# Modelled recognition of a Parabacteroides DUF4974 domain-containing protein by a nanobody

The target is a DUF4974 domain-containing protein from Parabacteroides; the binder is a nanobody.

Target sequence: MVFDNDCLADILISMEGRYNMDIECPRQFAASTRLSFTIRQESIEEVMEAMSLIAPIRYEIKKNKVYITPRK

Starting nanobody: QVQLVESGGGSVQAGGSLRLSCAASGNTVRFAAMGWFRQGPGKEREGVASIDIIDGSPYYTDSVKGRFTISQDNAKNTIYLQMNSLKPEDTAMYFCAGVAAEGDDTYTASLNLYWGRGTQVTVSS

Every structure and every binding outcome described here is computed, not measured at the bench. Residues are numbered sequentially along each chain as shown, not by an antibody scheme.

## CDR2 and CDR3 against the target strand at F37 and T38

The first candidate combines four substitutions in the binder: D52L in CDR2, and T108H, A109V and L111M in CDR3. Together they are predicted to strengthen binding by a large margin, and the candidate becomes the parent. D52 has no steady contact, whereas L52 lightly meets target L53 and I54. T108 rests on target S36; H108 also reaches target F37 and hydrogen-bonds with T38 and the backbone of F37 and T38. V109 keeps the backbone pairing with T38, adds S36, and covers target F37 and I54. M111 retains the contacts of L111 with target F37, V47 and A50, and adds E42, M51 and a backbone hydrogen bond with T38. The added nonpolar surface probably helps, though the four effects cannot be separated.

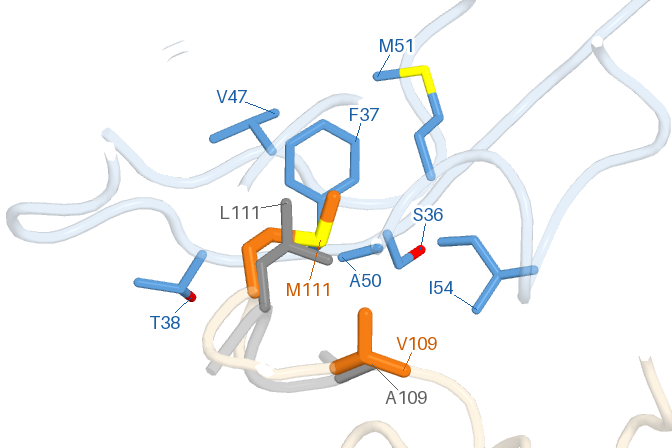
Close-up of L111M and A109V, with the old side chains gray, the new ones orange, and target residues including F37, T38, V47 and A50 blue. Dashes in these pictures mark polar contacts in a single prediction; a bond that most other predictions lack is treated as absent in the text.

The next candidate pairs A100E with M111L, both in CDR3. It scores below the parent, which is retained. Neither A100 nor E100 has a steady target contact. L111 still touches target F37, E42 and V47 and gains T38 and I39, but it loses A50, M51 and the backbone hydrogen bond with T38. Binder S50 gains a hydrogen bond to target R71. The lost contacts at position 111 may account for the drop, but E100 adds a charge whose effect is not isolated.

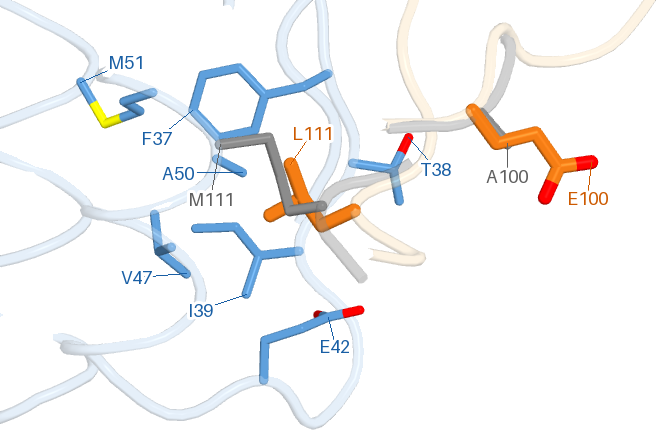
Close-up of M111L and A100E near target residues F37, T38, V47, A50 and M51.

## CDR3 near target R40, L53 and A50

G98V and E102R come together in the following candidate, and the pair is computed to be unfavorable, so the parent stands. Both G98 and V98 only graze target L53. E102 forms a salt bridge with target R40; R102 instead hydrogen-bonds to T38. V109 also loses its contact with target F37, and L113 its contact with L53. Reversing the charge opposite R40 is a likely contributor, since two positive side chains repel.

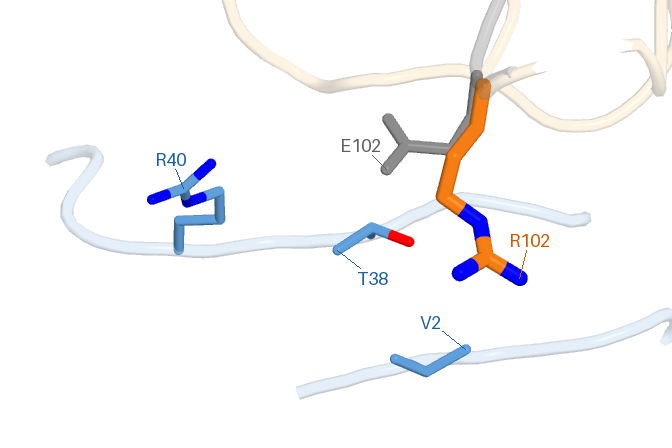
Close-up of E102R near target residues V2, T38 and R40.

Another candidate tests V99R with H108S. This pair is predicted to be strongly harmful, and the parent is kept. In the parent, V99 sits against target A50 and L53, while H108 covers S36 and F37 and hydrogen-bonds along the strand. The variant has no reliably modelled placement, so its new contacts cannot be read. A large, charged arginine is probably a poor replacement for a small nonpolar side chain beside A50 and L53, but the contribution of S108 remains unknown.

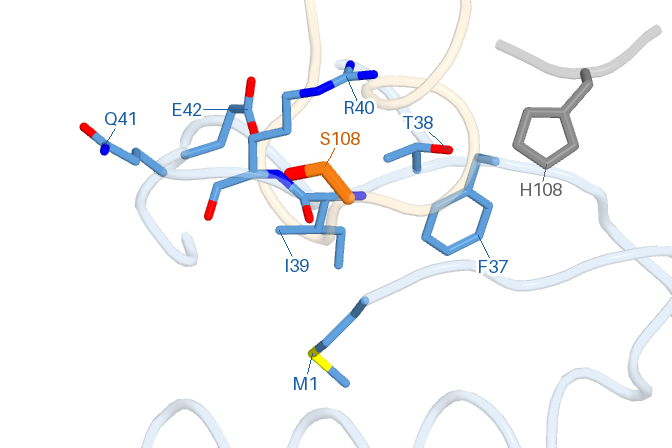
Close-up of H108S, with the variant laid onto the earlier design's pose, near target residues F37, T38, R40 and E42.

E102P is tried alone. The substitution is predicted to weaken binding, and the parent does not change. P102 has no steady target contact, so the salt bridge between E102 and target R40 disappears. H108 also loses its hydrogen bond to the backbone of T38, and L113 no longer touches L53. The simplest inference is that an uncharged side chain cannot replace glutamate's attraction to R40.

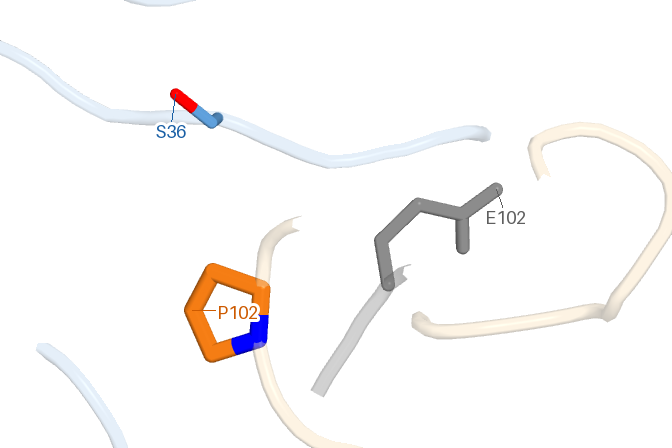
Close-up of E102P, with the old binder laid onto the new pose, near target residue S36.

## CDR2 beside target P56 and R71

At the edge of CDR2, Y59E is also tested by itself. It is predicted to be essentially harmless, neither clearly above nor below the parent, which is carried forward unchanged. Y59 lies against target A55 and P56; E59 makes only slight contact with P56 and R71. Binder S50 loses its hydrogen bond to the backbone of L53, and L113 its contact with L53, while the backbone of N112 gains a hydrogen bond to E42. Glutamate's attraction to positively charged R71 may offset some of the lost aromatic packing.

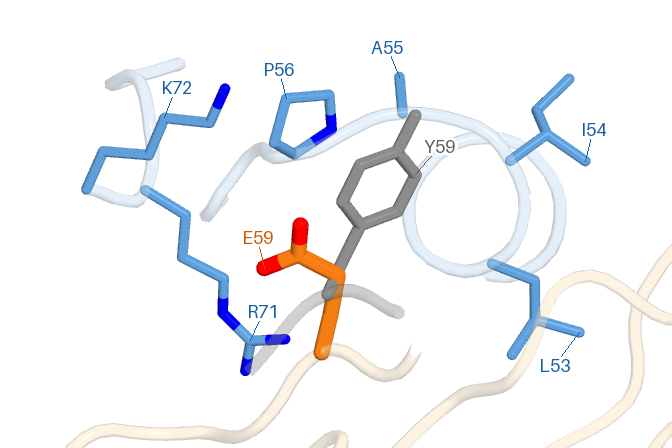
Close-up of Y59E near target residues L53, A55, P56 and R71.

## The CDR3 tip and the neighboring helix

G103P and H108I, both in CDR3, form the next candidate. The pair scores above the parent by a plain margin and replaces it. Position 103 has no steady target contact with either residue. I108 gives up the hydrogen bonds of H108 to target F37 and T38, but rests against D4, S36, F37 and T38. E102 now also touches T38, and M111 touches I54, while V109 loses I54. Broader nonpolar contact may compensate for the lost polar contacts, although G103P could also contribute.

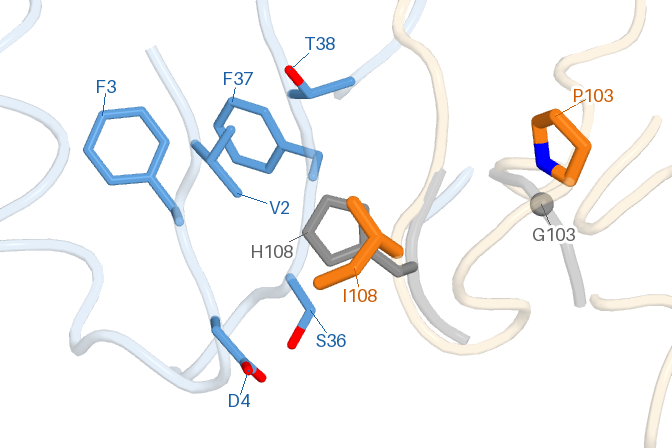
Close-up of H108I and G103P near target residues D4, S36, F37 and T38.

V99I is a single substitution on this new parent. It is predicted to destabilize the complex severely, and the parent remains in place. V99 contacts target A50 and L53; I99 contacts L53 and I54 instead. I108 loses T38 and M111 loses I54, although M111 gains E42 and the backbone of N112 gains a hydrogen bond to E42. Both residues are nonpolar, so the likelier problem is isoleucine's extra size.

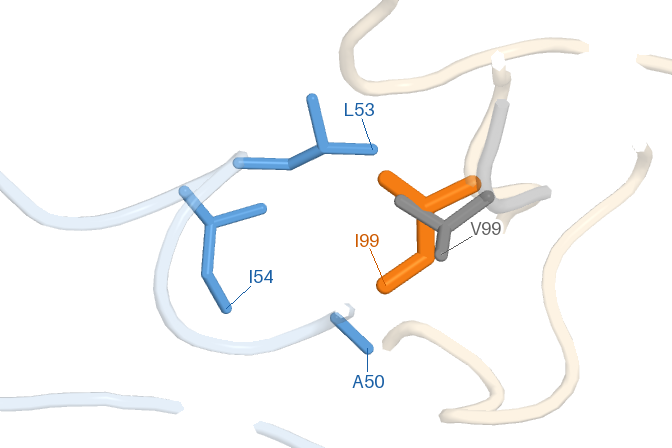
Close-up of V99I near target residues A50, L53 and I54.

With Y107K, the binder again changes at one position. The lysine is computed to be favorable, a plain improvement, and this candidate becomes the parent. Tyrosine and lysine alike only brush target S36. The one recorded gain lies elsewhere, where M111 touches E42. These contacts do not explain the improvement.

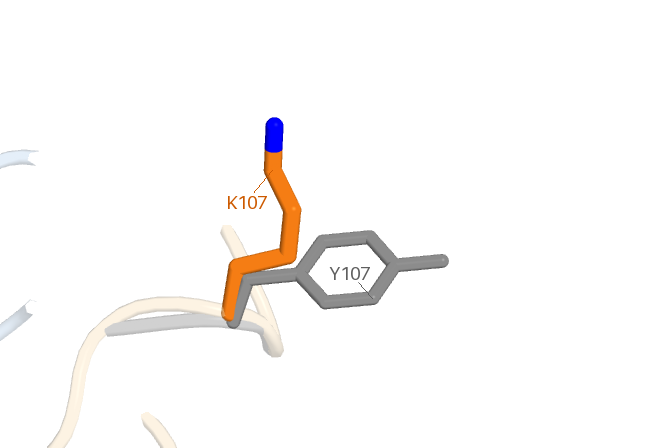
Close-up of Y107K, where no target residue is close enough to be drawn.

## CDR3 between target R40 and E49

E102D and L113F are introduced together. The candidate scores far below the parent, which is retained. D102 keeps the negative charge but only skims R40, losing the salt bridge and the contact with T38. F113 keeps the contacts of L113 with target E49 and A50, and adds L53. Around them, binder F37 loses E49, V99 loses A50 and I108 loses T38, while V109 gains I54. Aspartate's shorter side chain may reach R40 less well; whether F113 also does harm is unresolved.

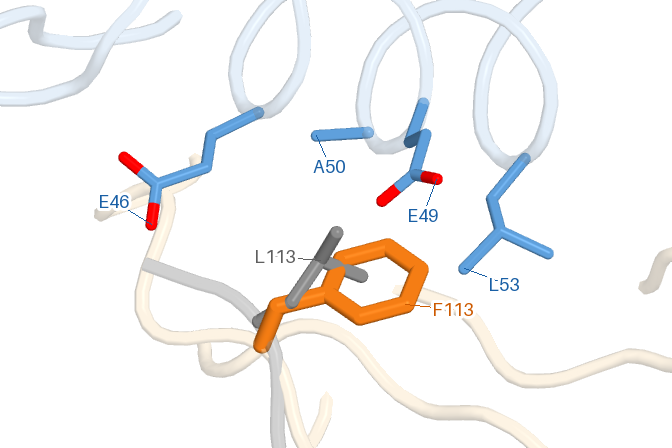
Close-up of L113F near target residues E46, E49, A50 and L53.

The following candidate carries G98D and L113K. Its predicted binding is much weaker, and the parent stays. G98 lightly touches target L53, and L113 lies against E49 and A50. Neither replacement has a trustworthy modelled position. A charge introduced beside nonpolar L53 is a plausible liability, but the two substitutions cannot be judged separately.

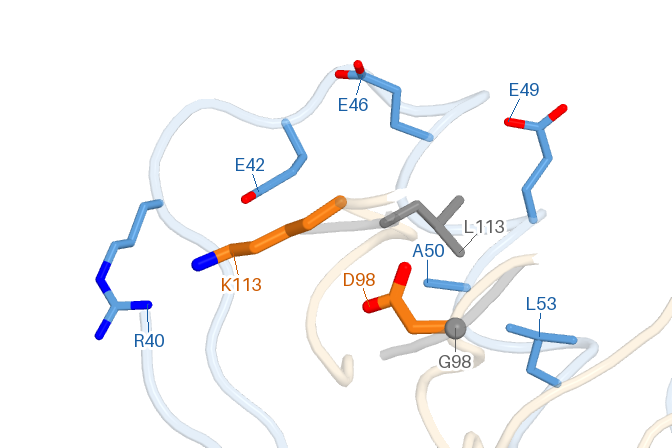
Close-up of L113K and G98D, with the variant laid onto the earlier design's pose, near target residues E49, A50 and L53.

## CDR1, CDR2 and CDR3 around the target helix and strand

One candidate spans all three loops with G35F, Y59T, V99I and K107Y. As a group, these are predicted to be very harmful, leaving the parent unchanged. G35 grazes target L53, Y59 covers A55 and P56, V99 touches A50, and K107 brushes S36. The model gives no dependable account of the replacement contacts. Added bulk at positions 35 and 99 may crowd the interface, though the result belongs to the whole group.

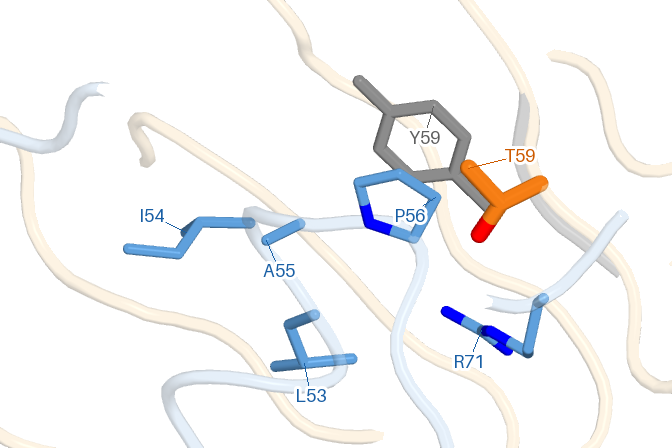
Close-up of Y59T, with the variant laid onto the earlier design's pose, near target residues A55, P56 and R71.

V99L, I108F, N112I and L113P are combined next within CDR3. The combination is computed to be highly unfavorable, and the parent is kept. Several contacts actually grow: L99 touches A50 and L53, F108 adds V2 and F3 to the contacts of I108, and I112 rests on E42. E102 gains a hydrogen bond to T38, and D105 no longer sits near like-charged D4. Against this, P113 loses E49 and A50, while M111 loses E42 and its backbone hydrogen bond with T38. Those losses may outweigh the extra nonpolar contact.

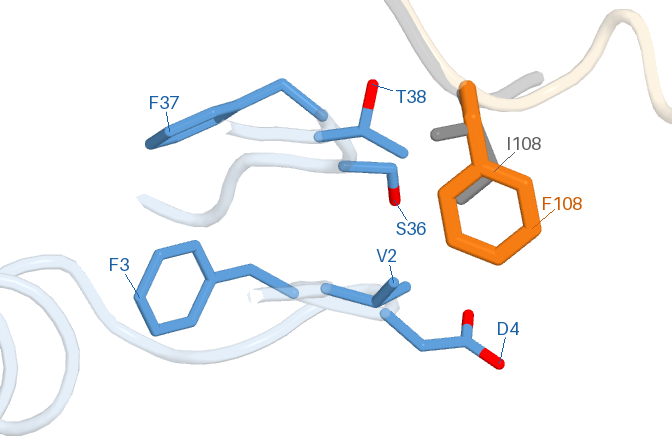
Close-up of I108F near target residues V2, F3, D4, F37 and T38.

A further candidate brings together S50V, G98A, I108R and M111V. It is predicted to weaken binding drastically; the parent holds. S50 hydrogen-bonds to the backbone of target L53, G98 lightly meets L53, I108 spans D4 to T38, and M111 reaches F37, E42, V47, A50 and M51. No replacement is placed with confidence. Valine's side chain cannot make the hydrogen bond of S50, one possible loss among four changes.

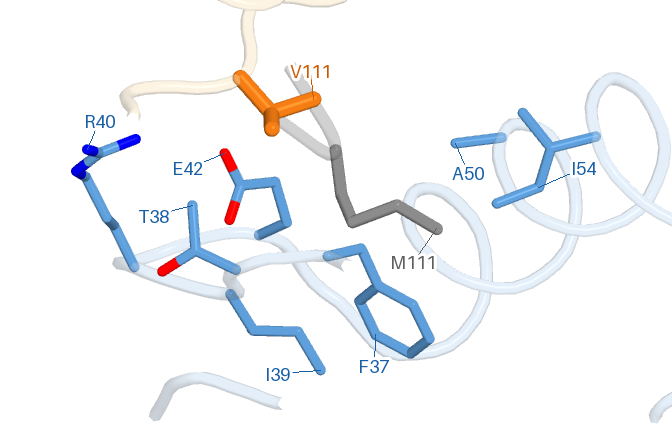
Close-up of M111V, with the variant laid onto the earlier design's pose, near target residues F37, T38, E42 and A50.

V99L and E102D are then paired. The parent again scores far above the candidate and is not replaced. V99 touches target A50, while E102 contacts T38 and forms the salt bridge with R40. The variant's own contacts are too uncertain to interpret. A larger residue at 99 and a shorter acid at 102 could each be detrimental, but the pair does not show which matters more.

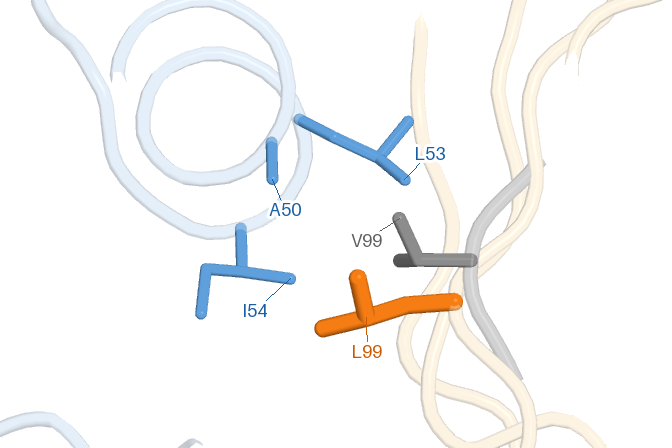
Close-up of V99L near target residues A50, L53 and I54.

S50L, Y59W, A97F and I108M make up another candidate. The set is predicted to be severely harmful, and the parent is retained. S50 contacts L53, Y59 covers A55 and P56, A97 lightly touches L53, and I108 lies along D4, S36, F37 and T38. The new positions are not reliably modelled. Larger side chains at 50, 59 and 97 may cause crowding, but no single substitution can be blamed.

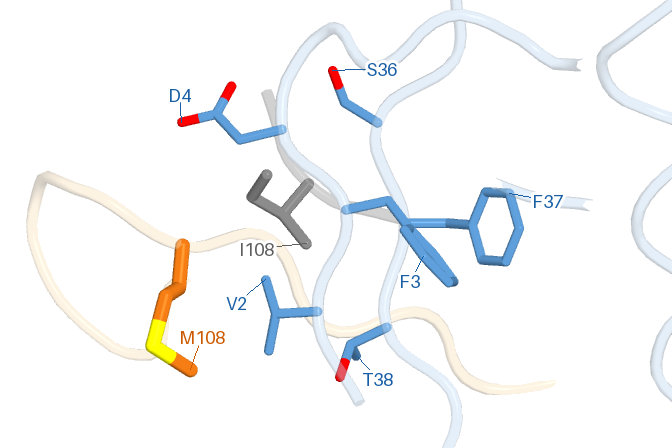
Close-up of I108M, with the variant laid onto the earlier design's pose, near target residues D4, S36, F37 and T38.

## The best-scoring complex

The parent that remains is the best design overall, predicted to bind far more strongly than the start. It carries D52L, G103P, Y107K, T108I, A109V and L111M.

Best nanobody: QVQLVESGGGSVQAGGSLRLSCAASGNTVRFAAMGWFRQGPGKEREGVASILIIDGSPYYTDSVKGRFTISQDNAKNTIYLQMNSLKPEDTAMYFCAGVAAEPDDTKIVSMNLYWGRGTQVTVSS

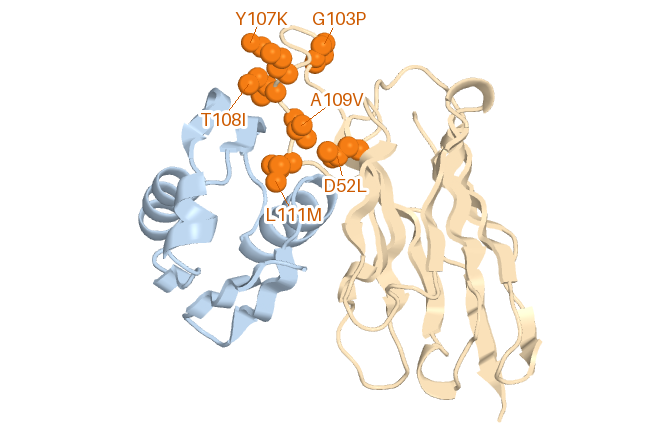
The whole final complex, with the target pale blue, the binder pale orange, and side chains that differ from the start shown as orange spheres.

## What this target wants from a binder

The predictions favor a CDR3 that combines nonpolar contact with backbone pairing along target S36 to T38. Isoleucine at 108 and valine at 109 suit this strand in the best design, and methionine at 111 extends the contact to V47, A50 and M51. Because these residues arrived in combinations, their individual contributions remain uncertain.

The clearest single-position lessons concern 99, 102 and 107. Valine is favored at 99: isoleucine alone is strongly unfavorable, and the groups containing leucine or arginine also fare badly. Glutamate is favored at 102, where it can pair with target R40; proline alone weakens the prediction, and arginine and aspartate appear only in weaker combinations. Lysine is favored over tyrosine at 107, for reasons the contacts leave open.

Leucine at 113 and serine at 50 are sensible to keep beside the helix, as is glycine at 98, although their replacements were tested only in groups. Position 59 tolerates glutamate, while threonine and tryptophan there remain unresolved. In the framework, R45 forms a salt bridge with target E49, a contact worth preserving even though no substitution tests it.

The predictions advise against adding bulk at 99 or giving up the negative charge at 102. They also caution that more contact is not always better: a candidate can gain nonpolar contacts and still score far below its parent.